The target was the VapC9 PIN-like domain-containing protein from Thermoproteaceae, possibly a single domain of it.

Target sequence: MILRRKGVSVVLAPASLEGVSCLYVDVNSVAAALGDPEELFRSMASFPGRAVLVVDAWHESHLPLARRYLDLCRRWVVDCVLSESKPAEALAAELACRDQCAVLSRDVDVVRAVGGCGVPVFLFVRGRVWRVVSFELR

Starting binder, an 80-residue minibinder: SEDERLKRRLREAVAGQFEVFRANSSEEELRSDEVIGEFLREVVRGAARRIPSARERVRLAELYHELEAELQAEVRARLQ

Modelled complex:
């Protein structure tokens, strides 16, 4: 599948997170696509590798939702961090590059944020996970 | 039962990580309920990664939520 948004063209292949040993997740973008956001946290509790959920907290309007997501992090015993100075997809990409882990987001800006660091990029689009196979920046 | 097995696994994991936790924490940190809680959650996450069954990994998180206060009291008692 080819997706074009925000000056990025990405080629996507159907994928799963099987075999991914460590993962950074842009929580706000992925959870927004679910009817029940708790489903994401429960899914991450079942993830067999190391996962860190990155939560938007860089604007005051984010704080009520960030508080709810932190409660879900505690409830499902998943590792979560607040992104207090930048968008969550940007921090998730930065941490994934630092640790050489995969990154999962619904926002194609994560592709731009990862840049050339070579980590696996997954997008949650149309209710499922896709692997970014290739991309072009415009 | 599955729950009893998972509870035993959790308690064994806590016991196995306790000395490392104590050695790497300051006296001030060891007095903090929040620090002890983070230790326990990290132990749960580590134990879950060693469990092959996705259903059991989720069940371990549920059981920890039920046992959290008891486990925290046990860690605090051992720090005495």
């Amino acid at each position: 599948m080819i997706l074009r948004r925000k000056g990025v063209s990405v080629v996507l292949a159907p994928a799963s997170l099987e075999g991914v040993s460590c993962l950074y997740v842009d929580v706000n973008s992925v959870a927004a696509a679910l009817g029940d956001p708790e489903e994401l946290f429960r899914s991450m509790a079942s993830f067999p590798g190391r996962a860190v959920l990155v939560v938007d907290a860089w604007h005051e309007s984010h704080l009520p939702l960030a508080r709810r997501y932190l409660d879900l992090c505690r409830r499902w015993v998943v590792d979560c961090v607040l992104s207090e100075s930048k968008p969550a997809e940007a921090l998730a990409a930065e941490l994934a590059c630092r640790d050489q882990c995969a990154v999962l987001s619904r926002d194609v800006d994560v592709v731009r944020a990862v840049g050339g660091c070579g980590v696996p990029v997954f997008l949650f689009v149309r209710g499922r996970v896709w692997r970014v196979v290739s991309f072009e920046l415009r | 039962s599955e729950d009893e097995r998972l509870k035993r696994r959790l308690r064994e994991a806590v016991a196995g990580q306790f000395e490392v936790f104590r050695a790497n924490s300051s006296e001030e940190e060891l007095r903090s309920d929040e620090v002890i809680g983070e230790f326990l959650r990290e132990v749960v996450r580590g134990a879950a990664r060693r469990i092959p069954s996705a259903r059991e990994r989720v069940r371990l998180a549920e059981l920890y939520h039920e046992l959290e206060a008891e486990l925290q009291a046990e860690v605090r008692a051992r720090l005495q």

The site joined two stretches of the target, Arg42 to Arg50 and Arg74 to Asp79, each running from a helix into a loop. The binder faced it with helices 3 and 4. All structures and binding changes were computed, not measured in the lab. Each mutant was built on the best design so far, called the reference, and compared with it.

The first mutant carried E56Q, at a helix 4 glutamate with no steady target contact. Predicted affinity turned out essentially unchanged, and the reference stayed. The glutamine made no lasting contact either.

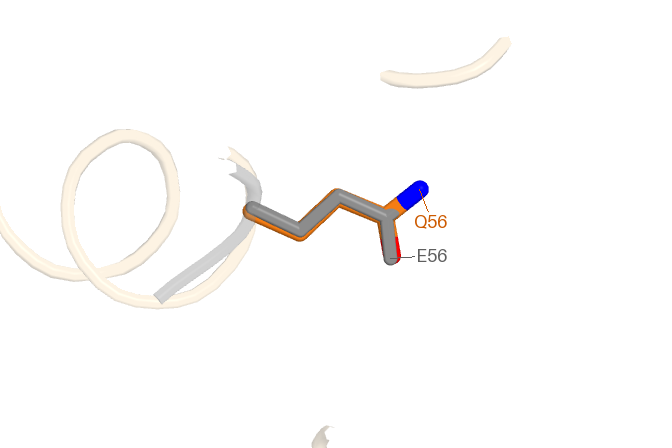
E56Q, with no target residue near enough to draw; close-ups show old side chains in gray, new ones in orange and target residues in blue. Here and below, any dashes link polar atoms that lie close in one sampled model; the description keeps to bonds found in a majority of the models.

R57D replaced a helix 4 arginine that hydrogen-bonded to the backbone of target Ser46 and lay against Ser46 and Pro48. The mutant was predicted to bind far worse and was dropped. It had no reliable docked position, probably because a short, acidic aspartate cannot donate that hydrogen bond.

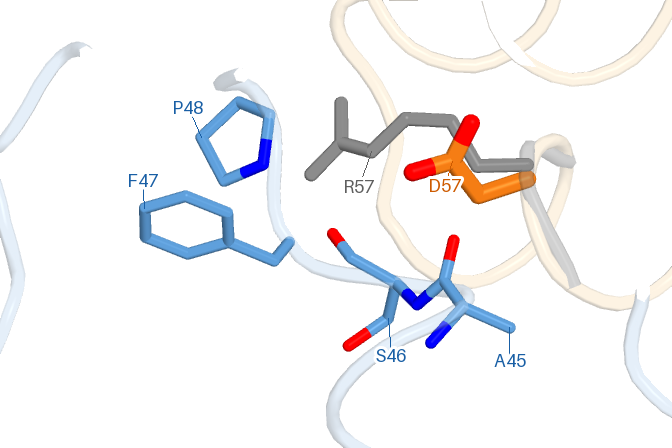
R57D on the reference pose, beside target Ser46 and Pro48.

R45M and H65D came together. Binder Arg45, in helix 3, rested on target Val77, Val78 and Asp79, while His65, in helix 4, grazed target Arg75. Modelled binding appeared greatly diminished, and both were discarded. The complex could not be placed with confidence. Losing the positive charge near target Asp79 may have mattered, but neither mutation was isolated.

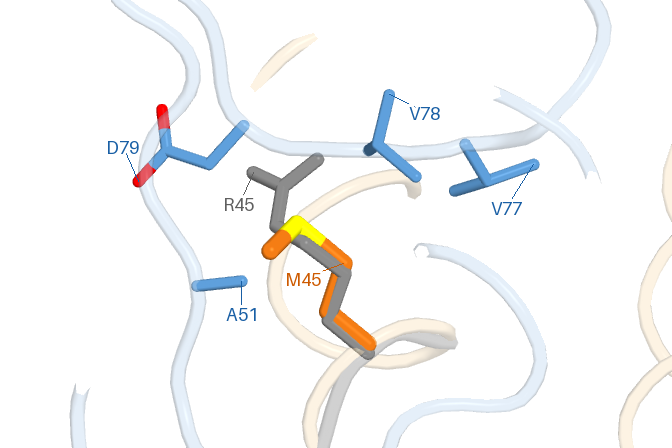
R45M on the reference pose, beside target Val77, Val78 and Asp79.

E2D and E4R changed helix 1 glutamates that had no steady contact with the target. This mutant was expected to roughly equal the reference in binding, and was not kept. The new residues also stayed clear of the interface.

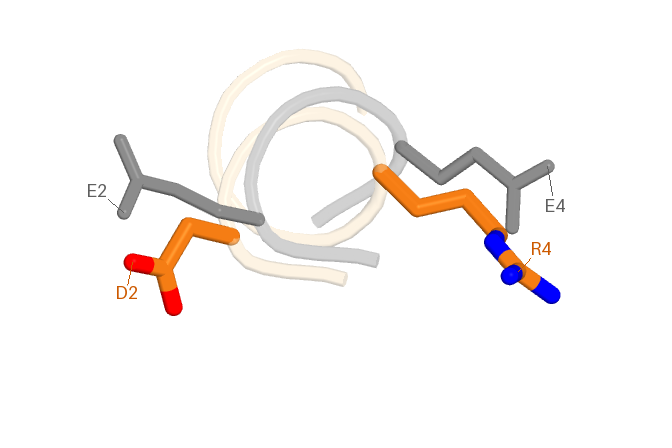
E2D and E4R, with no target residue in drawing range.

R55E reversed the charge of a helix 4 residue without steady target contacts. Predicted affinity turned out higher, and the mutant became the reference. The glutamate formed no stable contact either, so contacts did not explain the gain.

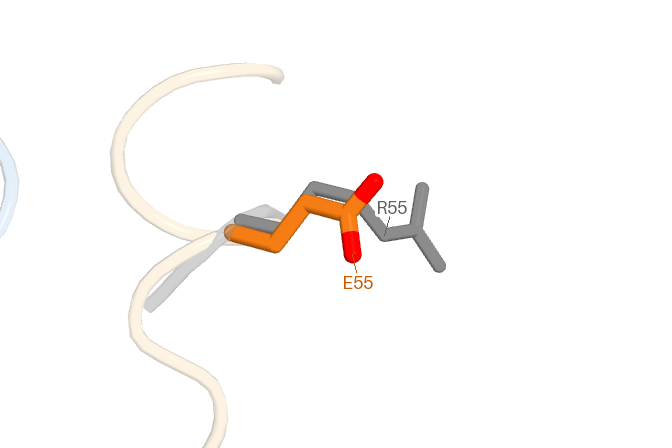
R55E, with no target residue close enough to show.

V58G removed a helix 4 side chain that packed against target Arg42 and Ser46. The binder was predicted to bind far worse, and the valine stayed. No dependable pose emerged. Glycine probably left a gap, and it also tends to destabilize helices.

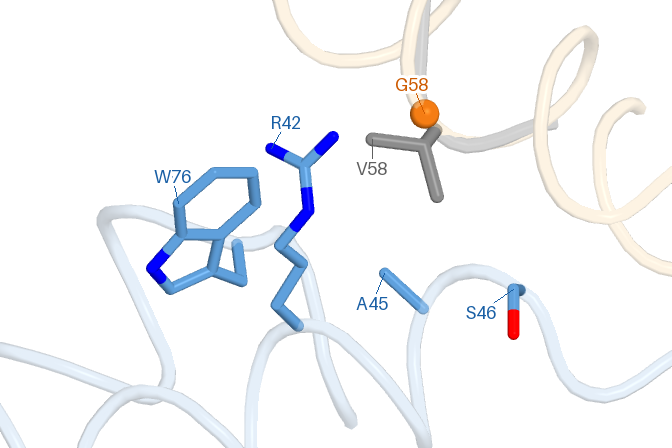
V58G on the reference pose, near target Arg42, Ser46 and Trp76.

Next came A48R with H65N. Binder Ala48, in helix 3, had no steady contact, while His65 in this reference lay against target Arg75 and hydrogen-bonded to the backbone of Arg74 and Arg75. Modelled binding appeared enhanced, and both were carried forward. Binder Arg48 packed against target Ala45 and hydrogen-bonded to the backbone of Ala45, Trp76 and Val77, while Asn65 kept only the bond to target Arg75. Bridging both stretches of the site plausibly helped, although the pairing left the credit uncertain.

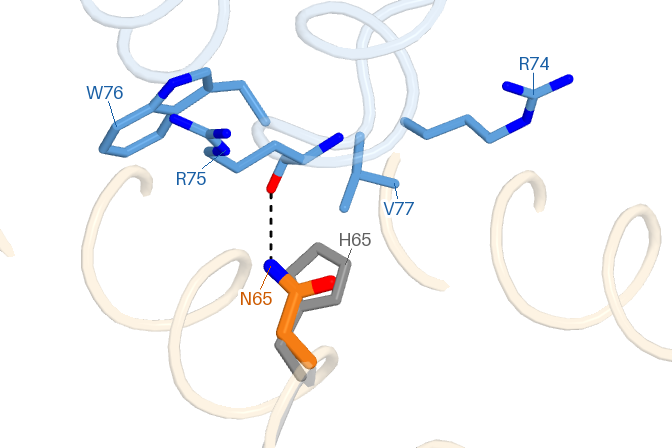
H65N beside target Arg74, Arg75, Trp76 and Val77.

R41L and Y64E altered binder Arg41 in helix 3 and Tyr64 in helix 4, which both leaned on target Val77. The mutant was expected to fall far short of the reference in binding, and was set aside. Its placement was uncertain. Either mutation could have spoiled the packing around that valine.

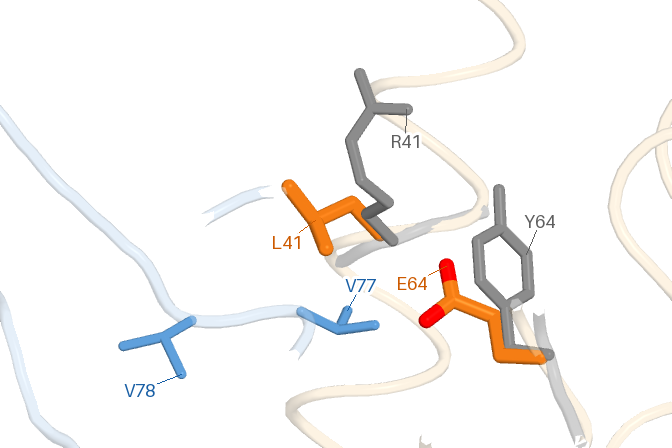
R41L and Y64E on the reference pose, near target Val77 and Val78.

R45K and R48K replaced the binder arginine lying along target Val77 to Asp79 and the one bonded to the backbone of target Ala45, Trp76 and Val77. Predicted affinity turned out far lower, so both arginines stayed. Lys45 formed a salt bridge with target Asp79 but lost the packing, and Lys48 bonded only to target Ala45. Binder Arg49 also lost contact with target Gly49 and Arg50. Positive charge alone was apparently insufficient.

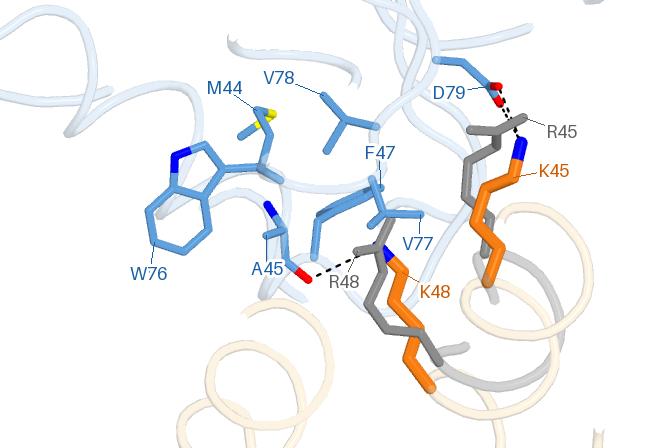
R45K and R48K near target Ala45, Trp76, Val77 and Asp79.

Another mutant paired R48K, at the same backbone-bonding arginine, with V75T, at a helix 4 valine lacking steady contacts. It was predicted to bind far worse and was dropped. Lys48 only brushed target Met44, Ala45, Phe47 and Gly49, and Thr75 made no steady contact. Lysine lacks the broad guanidinium group that lets arginine bond to several carbonyls, a likely cause, though V75T could have contributed.

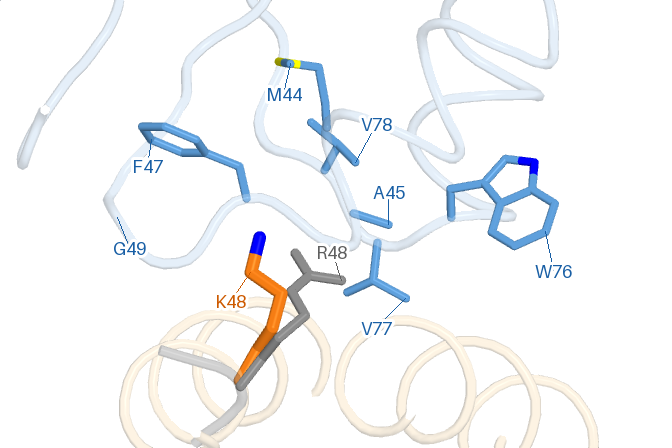
R48K near target Met44, Ala45, Phe47 and Gly49.

V58E was combined with N65H. Binder Val58 now nestled against target Arg42, Ser46 and Trp76, and Asn65 bonded to the backbone of target Arg75. Modelled binding appeared greatly diminished, and the reference held. Glu58 gained a salt bridge with target Arg42 and still touched Trp76, but lost Ser46, while His65 recovered its earlier contacts. The cost of partly burying a charge may have outweighed the salt bridge.

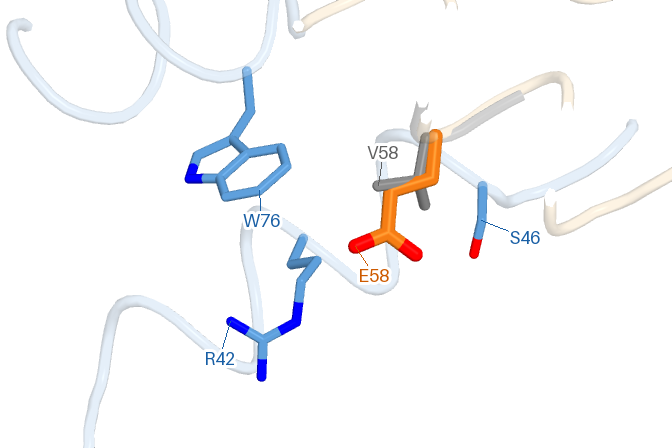
V58E beside target Arg42, Ser46 and Trp76.

N65H was then paired with E62V. Binder Asn65 held its bond to target Arg75, and Glu62, in helix 4, lightly touched target Arg42 and Trp76. This mutant was expected to surpass the reference in binding, and replaced it. His65 again packed on target Arg75 and bonded to the backbone of Arg74 and Arg75, while Val62 just grazed target Trp76. Either could have helped. Since both mutants shared N65H, V58E became the likelier source of the previous loss.

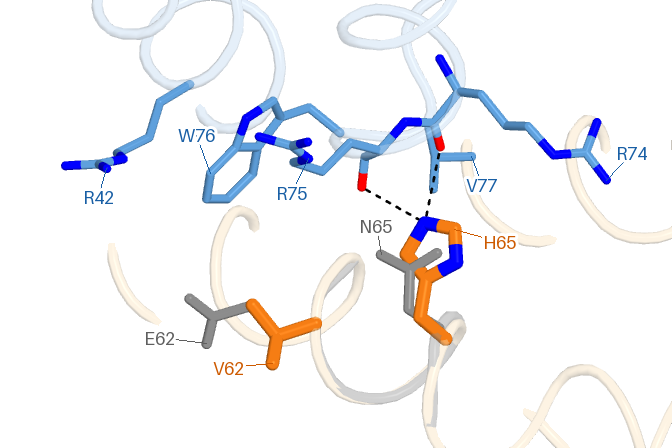
E62V and N65H near target Arg42, Arg74, Arg75 and Trp76.

E56Q returned on the new reference, where binder Glu56 still lacked steady contacts. Predicted affinity turned out about the same, and the mutation was not kept. The glutamine again stayed off the target.

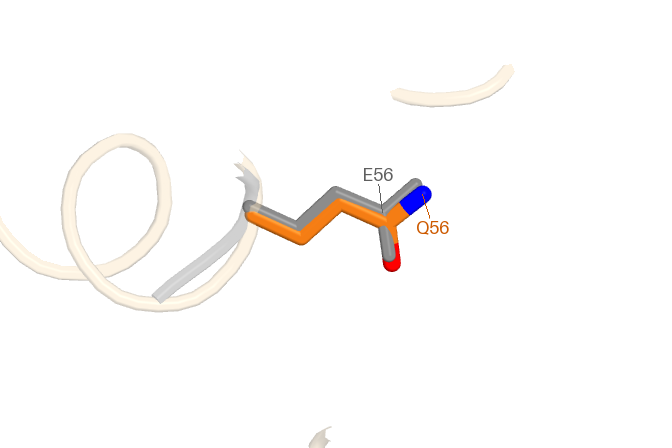
E56Q, with no target residue within drawing distance.

R45I changed only the binder arginine spanning target Val77, Val78 and Asp79. The mutant was predicted to bind far worse and was discarded. Isoleucine retained only target Val77, and binder Glu42 no longer sat near the like-charged target Asp79. Taken with the methionine and lysine mutants, this suggested a need for arginine's combination of reach, flat tip and charge.

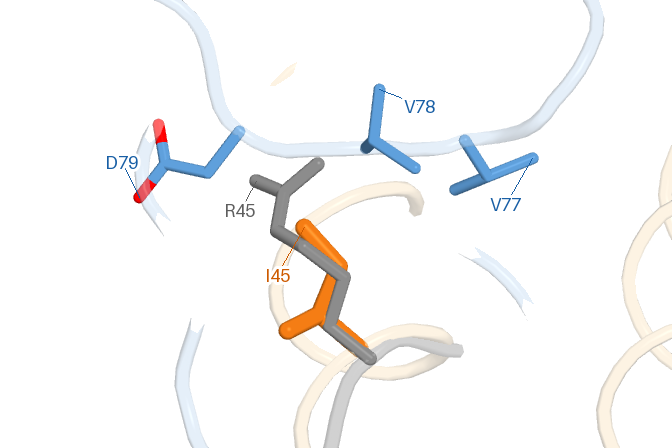
R45I beside target Val77, Val78 and Asp79.

Y64H swapped the binder ring that rested on target Val77. Modelled binding appeared greatly diminished, so tyrosine stayed. No confident docking was found. The smaller, more polar histidine probably covered the valine poorly, as glutamate may have done earlier.

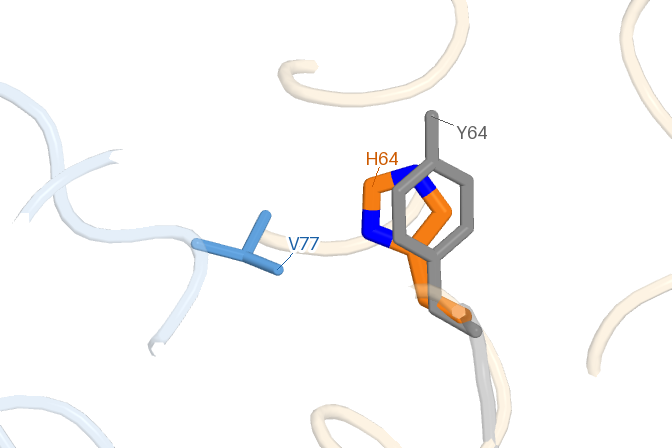
Y64H on the reference pose, beside target Val77.

R48E reversed the charge of the binder residue bonded to the backbone of target Ala45, Trp76 and Val77. The mutant was expected to fall far below the reference in binding, and was dropped. It had no trustworthy pose. A carboxylate cannot donate hydrogen bonds and would probably be repelled by the carbonyl oxygens there.

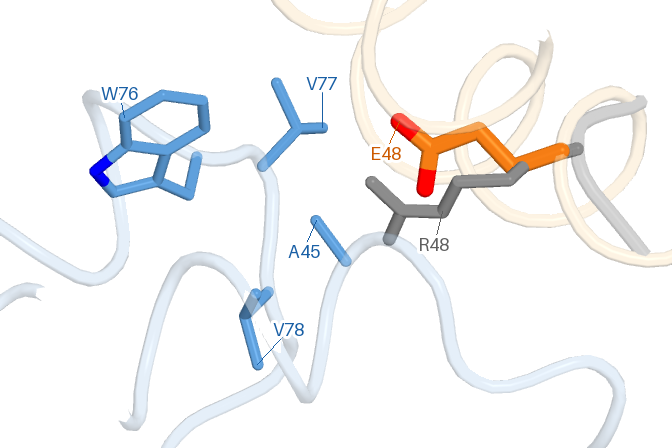
R48E on the reference pose, near target Ala45, Trp76 and Val77.

A54P and E56Q altered helix 4, where Ala54 skimmed target Ser46 and Glu56 had no steady contact. Predicted affinity turned out essentially unchanged, and neither was kept. Pro54 skimmed the same serine, and Gln56 remained free. Binder Val58 gained contact with target Ala45 while binder Arg49 lost target Arg50, shifts that may have balanced out.

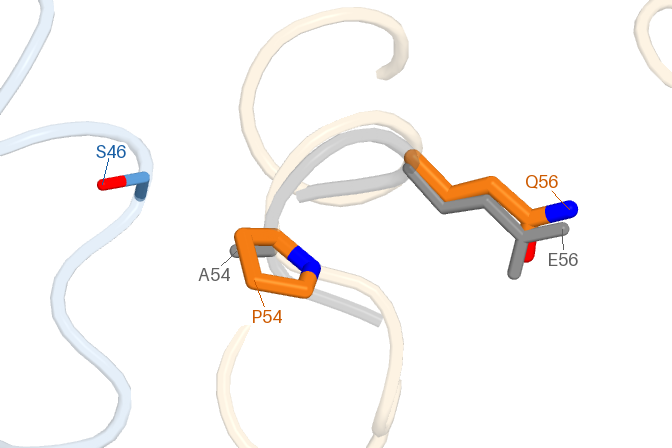
A54P and E56Q, with target Ser46.

The best design overall carried A48R, R55E and E62V, with position 65 back at histidine. It was predicted to bind far better than the start, through a confidently modelled interface that included a salt bridge from binder Glu68 to target Arg74.

Final sequence: SEDERLKRRLREAVAGQFEVFRANSSEEELRSDEVIGEFLREVVRGARRRIPSAEERVRLAVLYHELEAELQAEVRARLQ

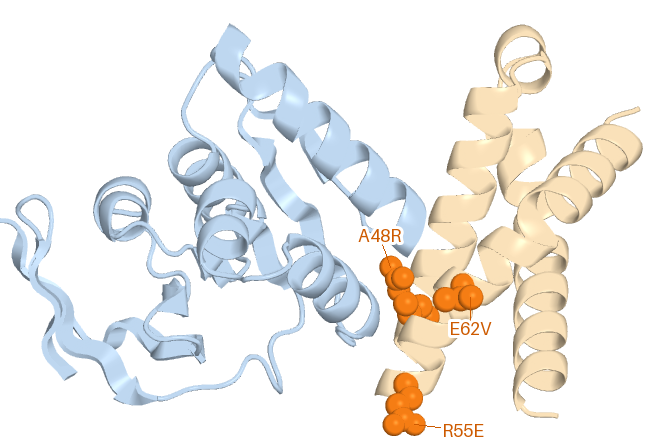
The final complex, with the target pale blue, the binder pale orange and side chains that differ from the start as orange spheres.

The predictions favored a binder that hydrogen-bonded to the target's exposed backbone and covered its nonpolar patch at Trp76 and Val77. That meant arginine at binder position 48, bridging target Ala45, Trp76 and Val77, arginine at 57 for target Ser46, and arginine at 45 along target Val77 to Asp79. They also favored a compact, nonpolar valine at binder position 58 and a large tyrosine ring at 64, over target Val77. Histidine at binder position 65 reached the backbone of target Arg74 and Arg75, although it was never tested alone. Glu55 helped for reasons the contacts left unexplained, and Val62 was at least compatible with better predicted binding.

The models disfavored acidic residues at binder positions 48 and 57, isoleucine at 45, glycine at 58 and histidine at 64. On evidence from paired mutations, lysine at 45 or 48 and glutamate at 58 were also best avoided. At this site, a new salt bridge did not appear to repay lost packing or lost backbone hydrogen bonds.